The starting design is an antibody Fv directed at a DUF5666 domain-containing protein from Acinetobacter, where it sits against several glutamate-bearing loops and a neighbouring strand. All structures and effects on binding described here are computed predictions, not measurements.

Target: MKFLNLLAVISMLSMSSAYAATLNVKMKKNTQWGEESAQLVTDKGLISIYALELTKKQANDLNTLKKGNCVQIKAKDQTLEKSEGVISIMEFESAKTVKCK

Starting design: VH: QVQLQQSGPRLVRPSQTLSLTCAISGDSVSRSMVAWSWIRQSPSRGLEWLGRTAYSSRWRNDYAVSVKSRITVNPDTSRNQFTLQLNSVTPEDTALYYCARKVKTNGGLDIWGQGTLVTVSS VL: QSALTQPASVSGSPGQSITISCTGTSSDLENNKYVSWYQQHPDKAPKVLLYEVSKRASGVSSRFSGSKSGNTASLTISGLQAEDQADYHCSSRLNSHSYVFGGGTKLTVL

This is the structural model for those sequences.
Amino acid sequence: MKFLNLLAVISMLSMSSAYAATLNVKMKKNTQWGEESAQLVTDKGLISIYALELTKKQANDLNTLKKGNCVQIKAKDQTLEKSEGVISIMEFESAKTVKCK
Amino acid sequence: QVQLQQSGPRLVRPSQTLSLTCAISGDSVSRSMVAWSWIRQSPSRGLEWLGRTAYSSRWRNDYAVSVKSRITVNPDTSRNQFTLQLNSVTPEDTALYYCARKVKTNGGLDIWGQGTLVTVSS
Amino acid sequence: QSALTQPASVSGSPGQSITISCTGTSSDLENNKYVSWYQQHPDKAPKVLLYEVSKRASGVSSRFSGSKSGNTASLTISGLQAEDQADYHCSSRLNSHSYVFGGGTKLTVL
């Protein structure tokens, strides 16, 4: 195994997956904006999305989400873990409204 | 307790690179709950946030638009410190430079270094 | 100039209450709860007083309180004391990418 710079290896691993985590939620509030995150209060708990690397389109898509919307969230994160009641998304990809079931 | 100790040259010539170091004791530069920041202060501009580095799954940097093309903030886990590099300085970069810790949960800059007055002059 | 506007100076007498304002240049602060306040005595580094608009940092007197209405955050100092004479700075992250300080306010205790 070739030795790679640890930081470069971590970055490459986070960018290489074709598989994205998908989460379907119902919004309990309109999107809230934190200092470095978008905060989604949902039926599956609080979702915190790292915001400092969002494109203009991604930020706009999150900002349009309203209380009562059913939303499909896609992320390049390989797994979405809940810690202290918060699901953290560090590699957000997209969010869109979908039909509630 | 947590302390931040700054070091670096106090005189830099125009067009050169300003380099400062902030050594951390009582905390870790890789602690995910905090960000490691540089701020400067001058009579004409007051307090001015320059940028920060933070570890969250990977190292993530954020820089003020006004200096983004010239600034680098680097962590050094082996020495438990972080550095400021500001390229192509002019006399307008003369200021008192601070490093500071930001607590991510509340956004506060709760621990500050002692300050380093850097003069950019021929 | 700074995107956060503070008055250049305020003054008060011991025992009085004073308020220092911090106003965004557009609707930047209306929904933002991440406003912080710092006290800075001469030749010292700033010291955090408040974060999240109104939460006091550890060891900060209850004489310091904070609020926000619309696009203006406020720091109130009650029971003014001589040692409160200092510069006061607000800060916030604006437009998701700009972390800024206000221009600062010099408080004189007469």
């Amino acid at each position: 195994m070739k030795f790679l710079n640890l930081l470069a290896v971590i970055s490459m691993l986070s960018m290489s997956s074709a598989y994205a985590a998908t989460l379907n939620v119902k919004m309990k509030k309109n999107t809230q904006w934190g200092e470095e995150s978008a905060q989604l209060v949902t039926d599956k708990g609080l979702i915190s999305i790292y915001a400092l690397e969002l494109t203009k389109k991604q930020a706009n898509d999150l900002n349009t989400l309203k209380k009562g919307n059913c939303v499909q969230i896609k992320a390049k994160d390989q797994t979405l873990e809940k810690s202290e009641g918060v699901i953290s998304i560090m590699e957000f990809e997209s969010a869109k409204t979908v039909k509630c079931k | 307790q947590v302390q931040l100790q700054q070091s670096g040259p106090r005189l830099v010539r125009p067009s050169q690179t300003l380099s400062l170091t902030c050594a951390i004791s009582g905390d870790s530069v890789s602690r995910s709950m905090v960000a490691w920041s540089w701020i400067r202060q001058s009579p004409s501009r007051g307090l001015e946030w320059l940028g920060r580095t933070a570890y969250s799954s990977r190292w993530r940097n954020d820089y003020a638009v006004s200096v983004k093309s010239r600034i680098t903030v680097n962590p050094d886990t082996s020495r438990n410190q972080f550095t400021l590099q500001l390229n192509s300085v002019t006399p307008e970069d003369t200021a008192l430079y601070y490093c500071a810790r930001k607590v991510k949960t509340n956004g506060g800059l709760d621990i500050w270094g002692q300050g380093t007055l850097v003069t950019v002059s021929s | 100039q700074s995107a956060l506007t503070q008055p250049a100076s305020v003054s008060g007498s011991p025992g009085q209450s004073i308020t220092i304002s911090c106003t965004g240049t557009s609707s930047d602060l209306e929904n933002n709860k991440y406003v912080s306040w710092y006290q800075q005595h001469p030749d010292k580094a700033p010291k955090v007083l408040l974060y999240e608009v109104s939460k006091r940092a550890s060891g900060v007197s209850s004489r310091f309180s904070g609020s926000k209405s619309g696009n203006t955050a406020s720091l109130t100092i009650s029971g003014l004391q001589a040692e409160d004479q200092a510069d006061y700075h607000c800060s916030s992250r604006l437009n998701s990418h700009s972390y800024v300080f206000g221009g600062g306010t010099k408080l004189t205790v007469l």

Numbering runs sequentially along each chain rather than by an antibody scheme. Binder residues are marked VH or VL, and unmarked residues belong to the target.

The starting interface is largely ionic. VH Arg52 forms a salt bridge with Glu36, while VH Lys102 and VL Arg93 each pair with Glu35 and Glu36. VH Arg58 and VH Arg60 pair with Glu53 and Glu91. Packing comes from VH Arg60 on Tyr50 and Met90, VL Tyr34 on Gly34 and Glu35, and VH Asp62 and VL Arg93 on Leu52. This design is the first reference, the running best against which a variant is judged.

## Variant 1: VH Ser56

Q: In CDR-H2, VH Ser56 only grazes Met90. What does VH S56R do?

A: Predicted affinity is far higher, and this variant becomes the reference. The arginine forms a salt bridge with Glu36 and lies against Tyr50, probably helping because it reaches partners that serine cannot. The pose shifts, and VH Lys102 and VL Arg93 give up their own bridges to Glu36.

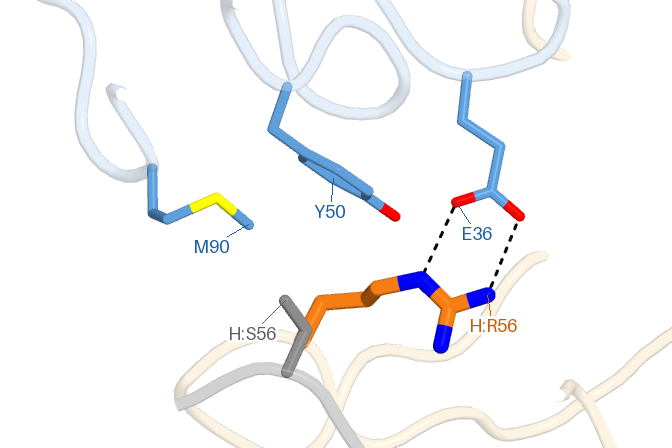
VH S56R, with the old side chain in gray, the new one in orange, and target Glu36, Tyr50 and Met90 in blue. The close-ups each come from a single predicted structure, whose polar contacts are dashed; some don't hold up in repeat predictions, and the text doesn't count them.

## Variant 2: VH Lys102

Q: VH Lys102 in CDR-H3 pairs with Glu35. How does VH K102N fare?

A: It is predicted to bind far worse. The shorter, neutral asparagine hardly reaches Glu35, and VH Arg52 loses a hydrogen bond to Tyr50. The missing salt bridge is the likeliest cause.

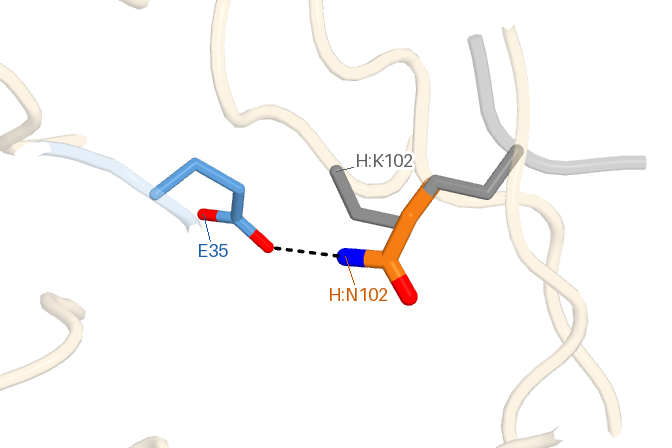
VH K102N beside target Glu35.

## Variant 3: VH Ser57 and VH Arg60

Q: In CDR-H2, VH Ser57 rests on Met90. VH Arg60 pairs with Glu53 and Glu91, touches Tyr50 and hydrogen-bonds to the Met90 backbone. What follows from VH S57K + VH R60I?

A: Predicted affinity falls sharply. The lysine gains a salt bridge with Asp77 and a hydrogen bond to the Ser88 backbone, but the isoleucine offers only packing against Tyr50 and Met90. Losing the arginine's polar contacts may outweigh the gains, though neither substitution is tested alone.

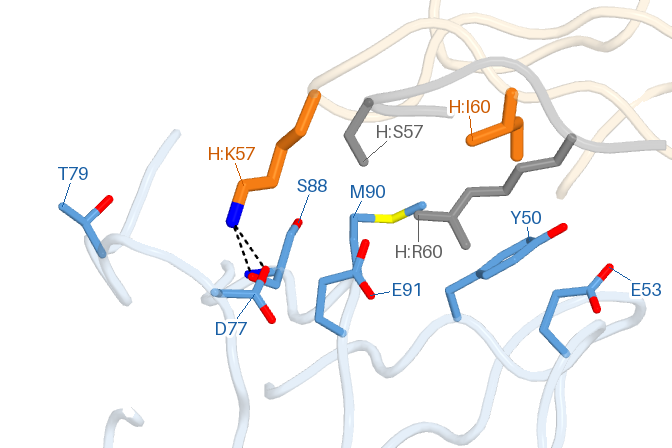
VH S57K + VH R60I among target Tyr50, Glu53, Asp77, Ser88, Met90 and Glu91.

## Variant 4: VH Ser57 and VL Arg93

Q: VH Ser57 touches Met90, and VL Arg93 in CDR-L3 lies against Glu35 and Leu52. What about VH S57D + VL R93W?

A: The pair is predicted to bind much worse. In a shifted pose, the tryptophan keeps the same packing partners, while the aspartate sits close to Glu91. Like-charge repulsion and the removal of a positive charge near Glu35 could both contribute.

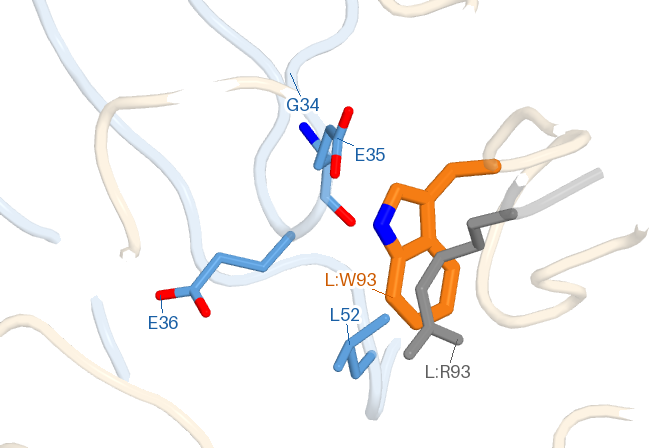
VL R93W with target Gly34, Glu35, Glu36 and Leu52.

## Variant 5: VH Lys102 and VL Ser96

Q: VH Lys102 bridges to Glu35, while VL Ser96 in CDR-L3 brushes Ala51 and Leu52. What is the effect of VH K102S + VL S96D?

A: Predicted affinity is far lower. No reliable pose emerges, so the new contacts are unknown. Removing a positive charge and adding a negative one plausibly suits this acidic surface poorly.

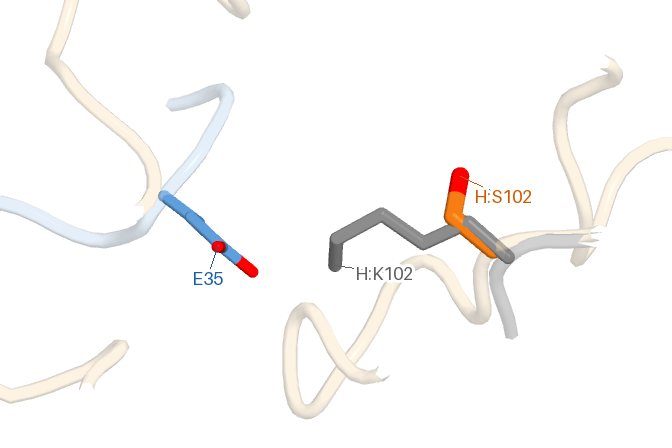
VH K102S near target Glu35, with the variant laid onto the reference pose.

## Variant 6: VH Arg60 and VL Arg93

Q: VH Arg60 pairs with Glu53 and Glu91, and VL Arg93 contacts Glu35 and Leu52. How does VH R60N + VL R93D compare?

A: This variant is predicted to bind far worse and cannot be placed on the target with confidence. Trading two arginines for a neutral and an acidic residue probably spoils the charge match, although their separate effects are unknown.

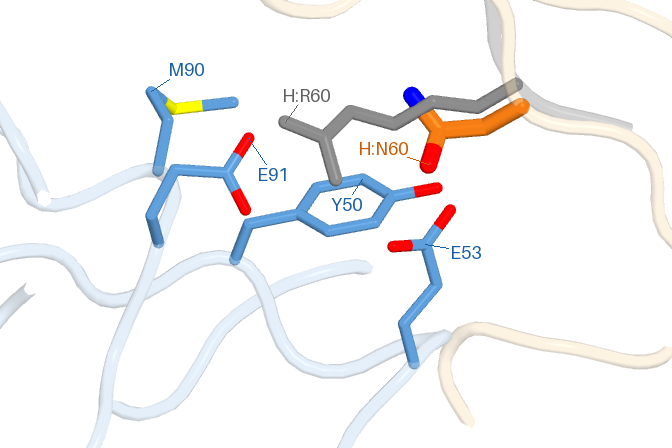
VH R60N overlaid on the reference pose, with target Tyr50, Glu53, Met90 and Glu91.

## Variant 7: VL Tyr34

Q: VL Tyr34 in CDR-L1 lies over Gly34 and Glu35. What happens with VL Y34W?

A: Predicted affinity is much lower. Tryptophan keeps both contacts and adds Trp33, while the pose shifts. The contacts do not explain the loss, though the larger ring may be hard to accommodate.

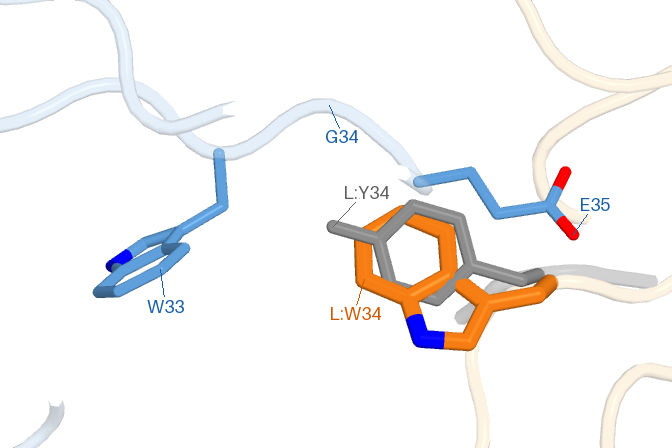
VL Y34W by target Trp33, Gly34 and Glu35, with the old binder laid onto the new pose.

## Variant 8: VH Lys104 and VL Tyr99

Q: VH Lys104 in CDR-H3 scarcely meets Glu36, and VL Tyr99 in CDR-L3 only skims Glu35. What comes of VH K104L + VL Y99R?

A: It is predicted to bind better, and both substitutions enter the reference. The leucine nestles against Glu36 and Tyr50, and the arginine forms a salt bridge with Glu35. As the pose shifts, VH Met33 meets Tyr50 and Met90, and VH Arg56 switches from Glu36 to Glu53. Added packing and a better-placed charge may both help.

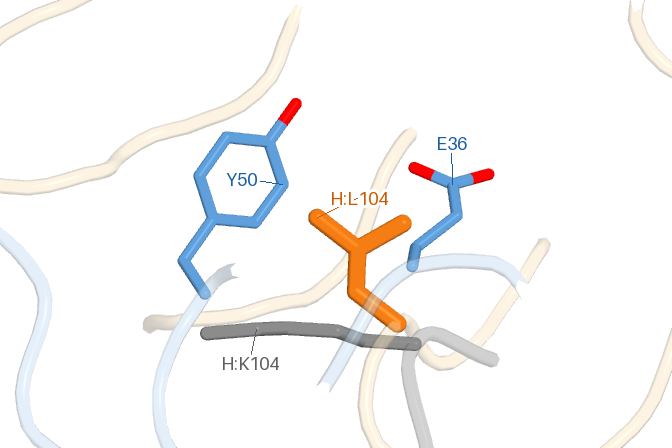
VH K104L by target Glu36 and Tyr50, with the old binder laid onto the new pose.

## Variant 9: VH Arg60 and VH Leu104

Q: VH Arg60 bridges to Glu53 and Glu91, and VH Leu104 now rests on Glu36 and Tyr50. Where does VH R60Y + VH L104K rank?

A: Its predicted affinity is far below that of the reference, and its pose is uncertain. It removes both a paired charge and the leucine's packing, and either loss could matter.

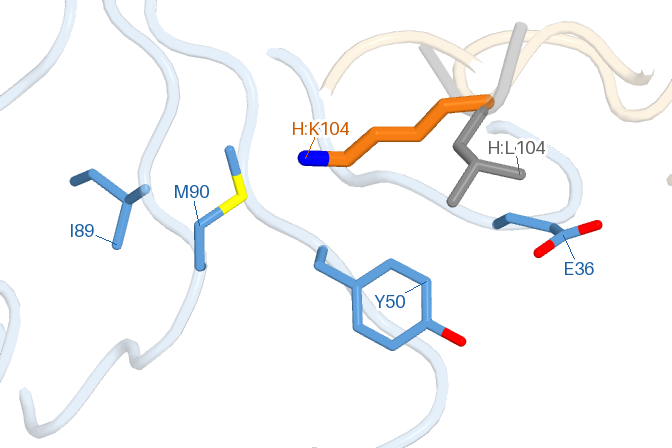
VH L104K overlaid on the reference pose, with target Glu36, Tyr50, Ile89 and Met90.

## Variant 10: VH Thr105

Q: VH Thr105 in CDR-H3 touches Ser48 and hydrogen-bonds through its backbone to Gln39. What does VH T105Y change?

A: Predicted affinity is about the same, so the reference stays. Tyrosine retains both contacts and also reaches Val86. A bond made by the backbone can survive a side-chain swap, which may explain the tolerance.

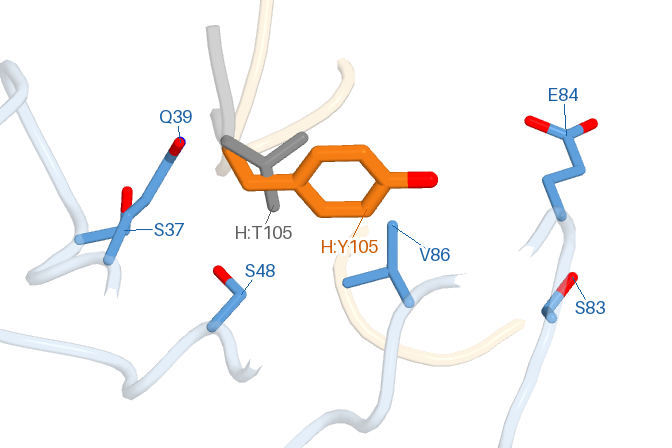
VH T105Y with target Gln39, Ser48 and Val86.

## Variant 11: VH Lys102 and VL Tyr34

Q: VH Lys102 now pairs with Glu35 and Glu36. VL Tyr34 covers Gly34 and Glu35 and hydrogen-bonds to the Trp33 backbone. How does VH K102N + VL Y34I do?

A: It is predicted to bind far worse. The salt bridges and hydrogen bond disappear, the pose moves, and VH Met33 leaves Tyr50 and Met90. VH K102N was already costly alone, so the isoleucine's share is unclear.

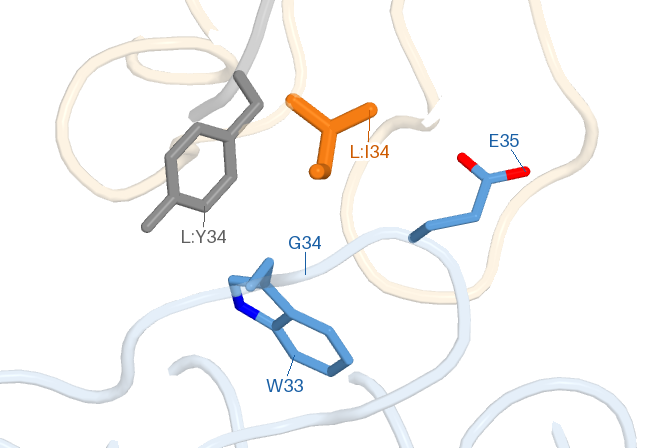
VL Y34I by target Trp33, Gly34 and Glu35, with the old binder laid onto the new pose.

## Variant 12: VL Ser96

Q: VL Ser96 sits against Leu52. What results from VL S96T?

A: The variant is predicted to bind about as well and is not carried forward. Threonine only grazes Leu52, suggesting that this small contact matters little.

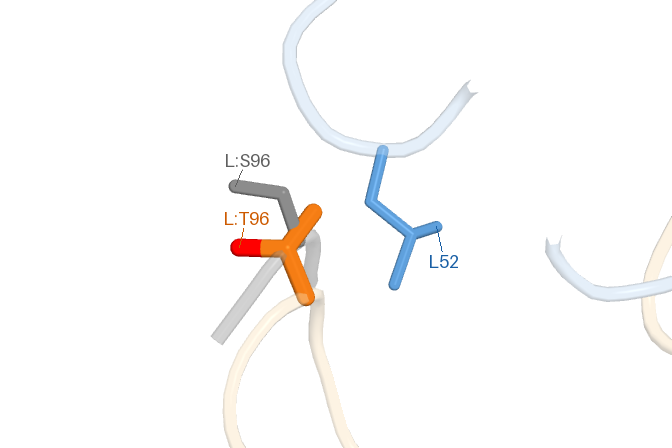
VL S96T next to target Leu52.

## Variant 13: VH Ser57

Q: VH Ser57 now leans on Glu91. How does VH S57T compare?

A: Predicted affinity is essentially unchanged, and the serine stays. Threonine adds a hydrogen bond to Glu91 and contact with Asp77. Such polar contacts may merely replace interactions with water.

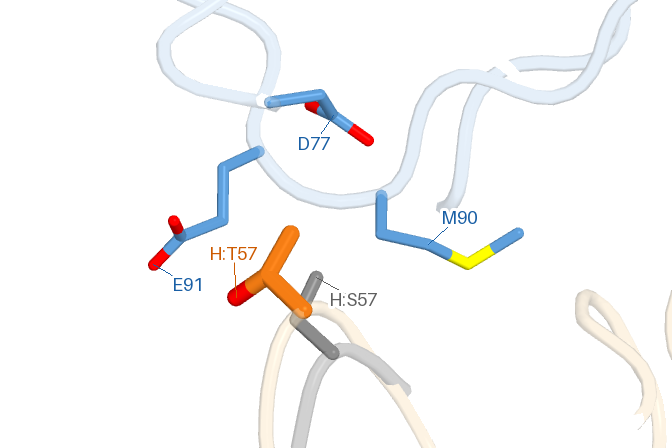
VH S57T with target Asp77, Met90 and Glu91.

## Variant 14: VH Ala54

Q: VH Ala54 in CDR-H2 makes no consistent contact with the target. What happens with VH A54F?

A: Predicted affinity is higher, making this the reference. The phenylalanine meets Tyr50, probably filling space that alanine leaves open. VH Met33 gains contact with Ser48, and VH Arg56 with Glu91 and the Met90 backbone. Meanwhile, VH Arg52 loses its hydrogen bond to Tyr50, and VH Arg60 its bridge to Glu53.

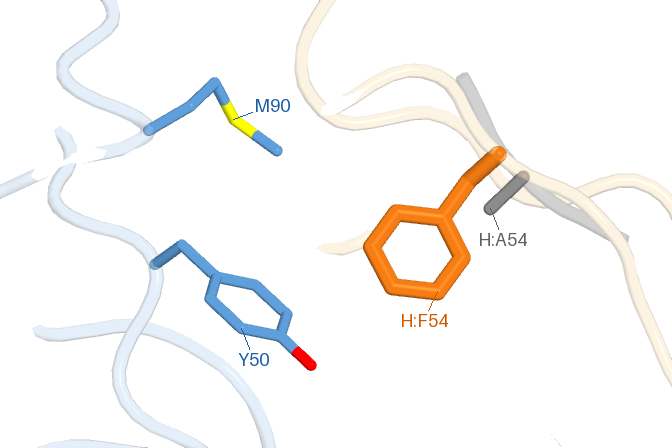
VH A54F beside target Tyr50 and Met90.

## Variant 15: VL Arg99

Q: VL Arg99 forms salt bridges with Glu35 and Glu36. What is the effect of VL R99K?

A: The two designs are predicted to bind similarly, and the reference keeps arginine. Lysine pairs only with Glu35, which suggests that a positive charge reaching that residue is enough.

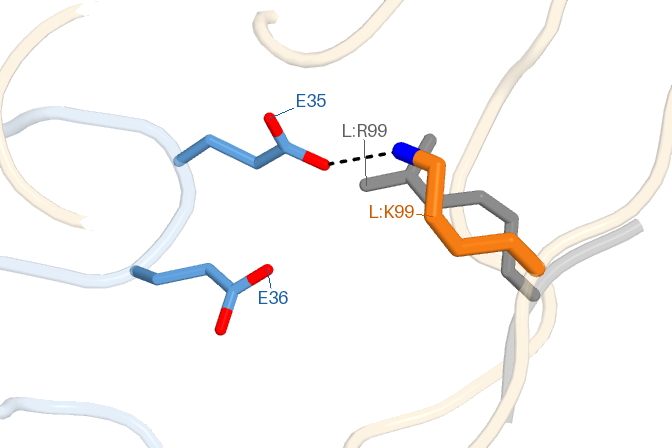
VL R99K facing target Glu35 and Glu36.

## Variant 16: VH Ser32

Q: VH Ser32 in CDR-H1 hydrogen-bonds to Glu81. How does VH S32K fare?

A: Predicted affinity stays level, so the substitution is not kept. Lysine pairs with Asp77, bonds to the Thr79 and Ser88 backbones and touches Met90. Losing the Glu81 bond and the contact between VH Met33 and Ser48 may offset these gains.

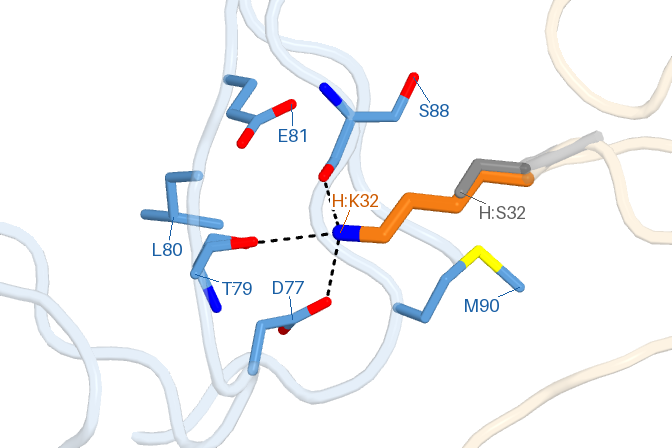
VH S32K among target Asp77, Thr79, Glu81, Ser88 and Met90.

## Variant 17: VH Leu104 and VL Ser96

Q: VH Leu104 contacts Glu36 and Tyr50, with its backbone bonded to Ser37, and VL Ser96 touches Leu52. What does VH L104I + VL S96N do?

A: It is predicted to bind much like the reference, which stands. Isoleucine keeps the packing without the Ser37 bond, asparagine bonds to the Leu52 backbone, and VH Arg56 touches Glu53 without a salt bridge. These changes may be minor or may cancel out.

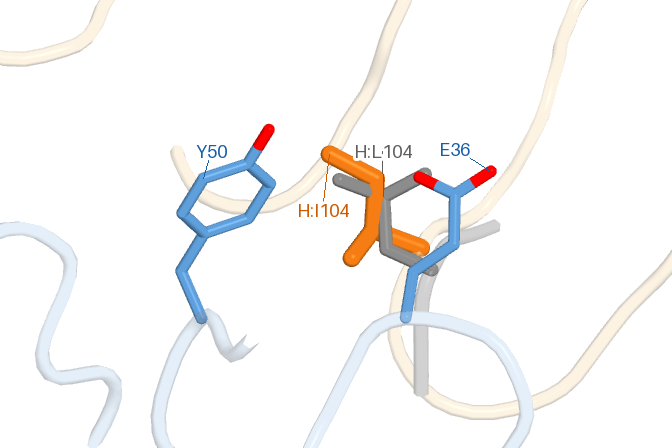
VH L104I against target Glu36 and Tyr50.

## The final design

The best design overall is variant 14, which carries VH S56R + VH K104L + VL Y99R + VH A54F. It is predicted to bind far better than the start, and its interface is modelled with confidence.

Final design: VH: QVQLQQSGPRLVRPSQTLSLTCAISGDSVSRSMVAWSWIRQSPSRGLEWLGRTFYRSRWRNDYAVSVKSRITVNPDTSRNQFTLQLNSVTPEDTALYYCARKVLTNGGLDIWGQGTLVTVSS VL: QSALTQPASVSGSPGQSITISCTGTSSDLENNKYVSWYQQHPDKAPKVLLYEVSKRASGVSSRFSGSKSGNTASLTISGLQAEDQADYHCSSRLNSHSRVFGGGTKLTVL

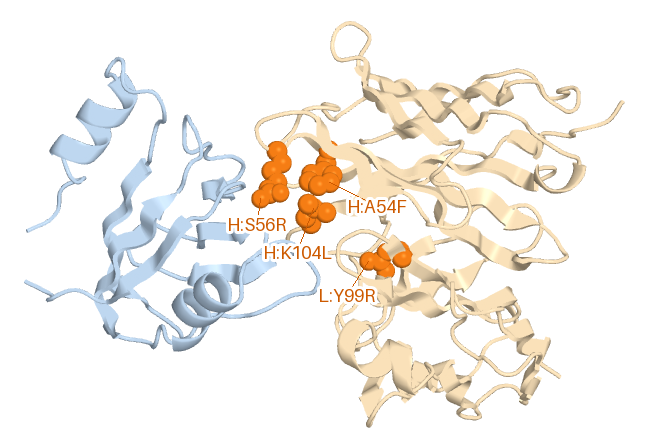
The final complex, with the target in pale blue, the binder in pale orange, and side chains that differ from the start as orange spheres.

## What this target wants

The predictions favor long, positive side chains that reach two acidic patches. VH Lys102, VH Arg52, VL Arg93 and VL Arg99 serve the patch at Glu35 and Glu36, while VH Arg56 and VH Arg60 serve the one at Glu53 and Glu91. Single substitutions support VH Arg56 and VH Lys102 most directly, and lysine does about as well as arginine at VL position 99.

They also favor hydrophobic packing around Tyr50, from VH Phe54, VH Met33 and leucine or isoleucine at VH position 104. Tyrosine is the preferred residue among those tried at VL position 34, over Gly34 and Glu35. VH positions 32, 57 and 105 and VL position 96 tolerate some change, but extra contacts there bring no clear predicted gain.

The predictions argue against removing the charge of VH Lys102 or enlarging VL Tyr34 to tryptophan. Replacing VH Arg60 or VL Arg93 and adding acidic residues to the interface also look unfavorable, although that evidence comes only from paired substitutions.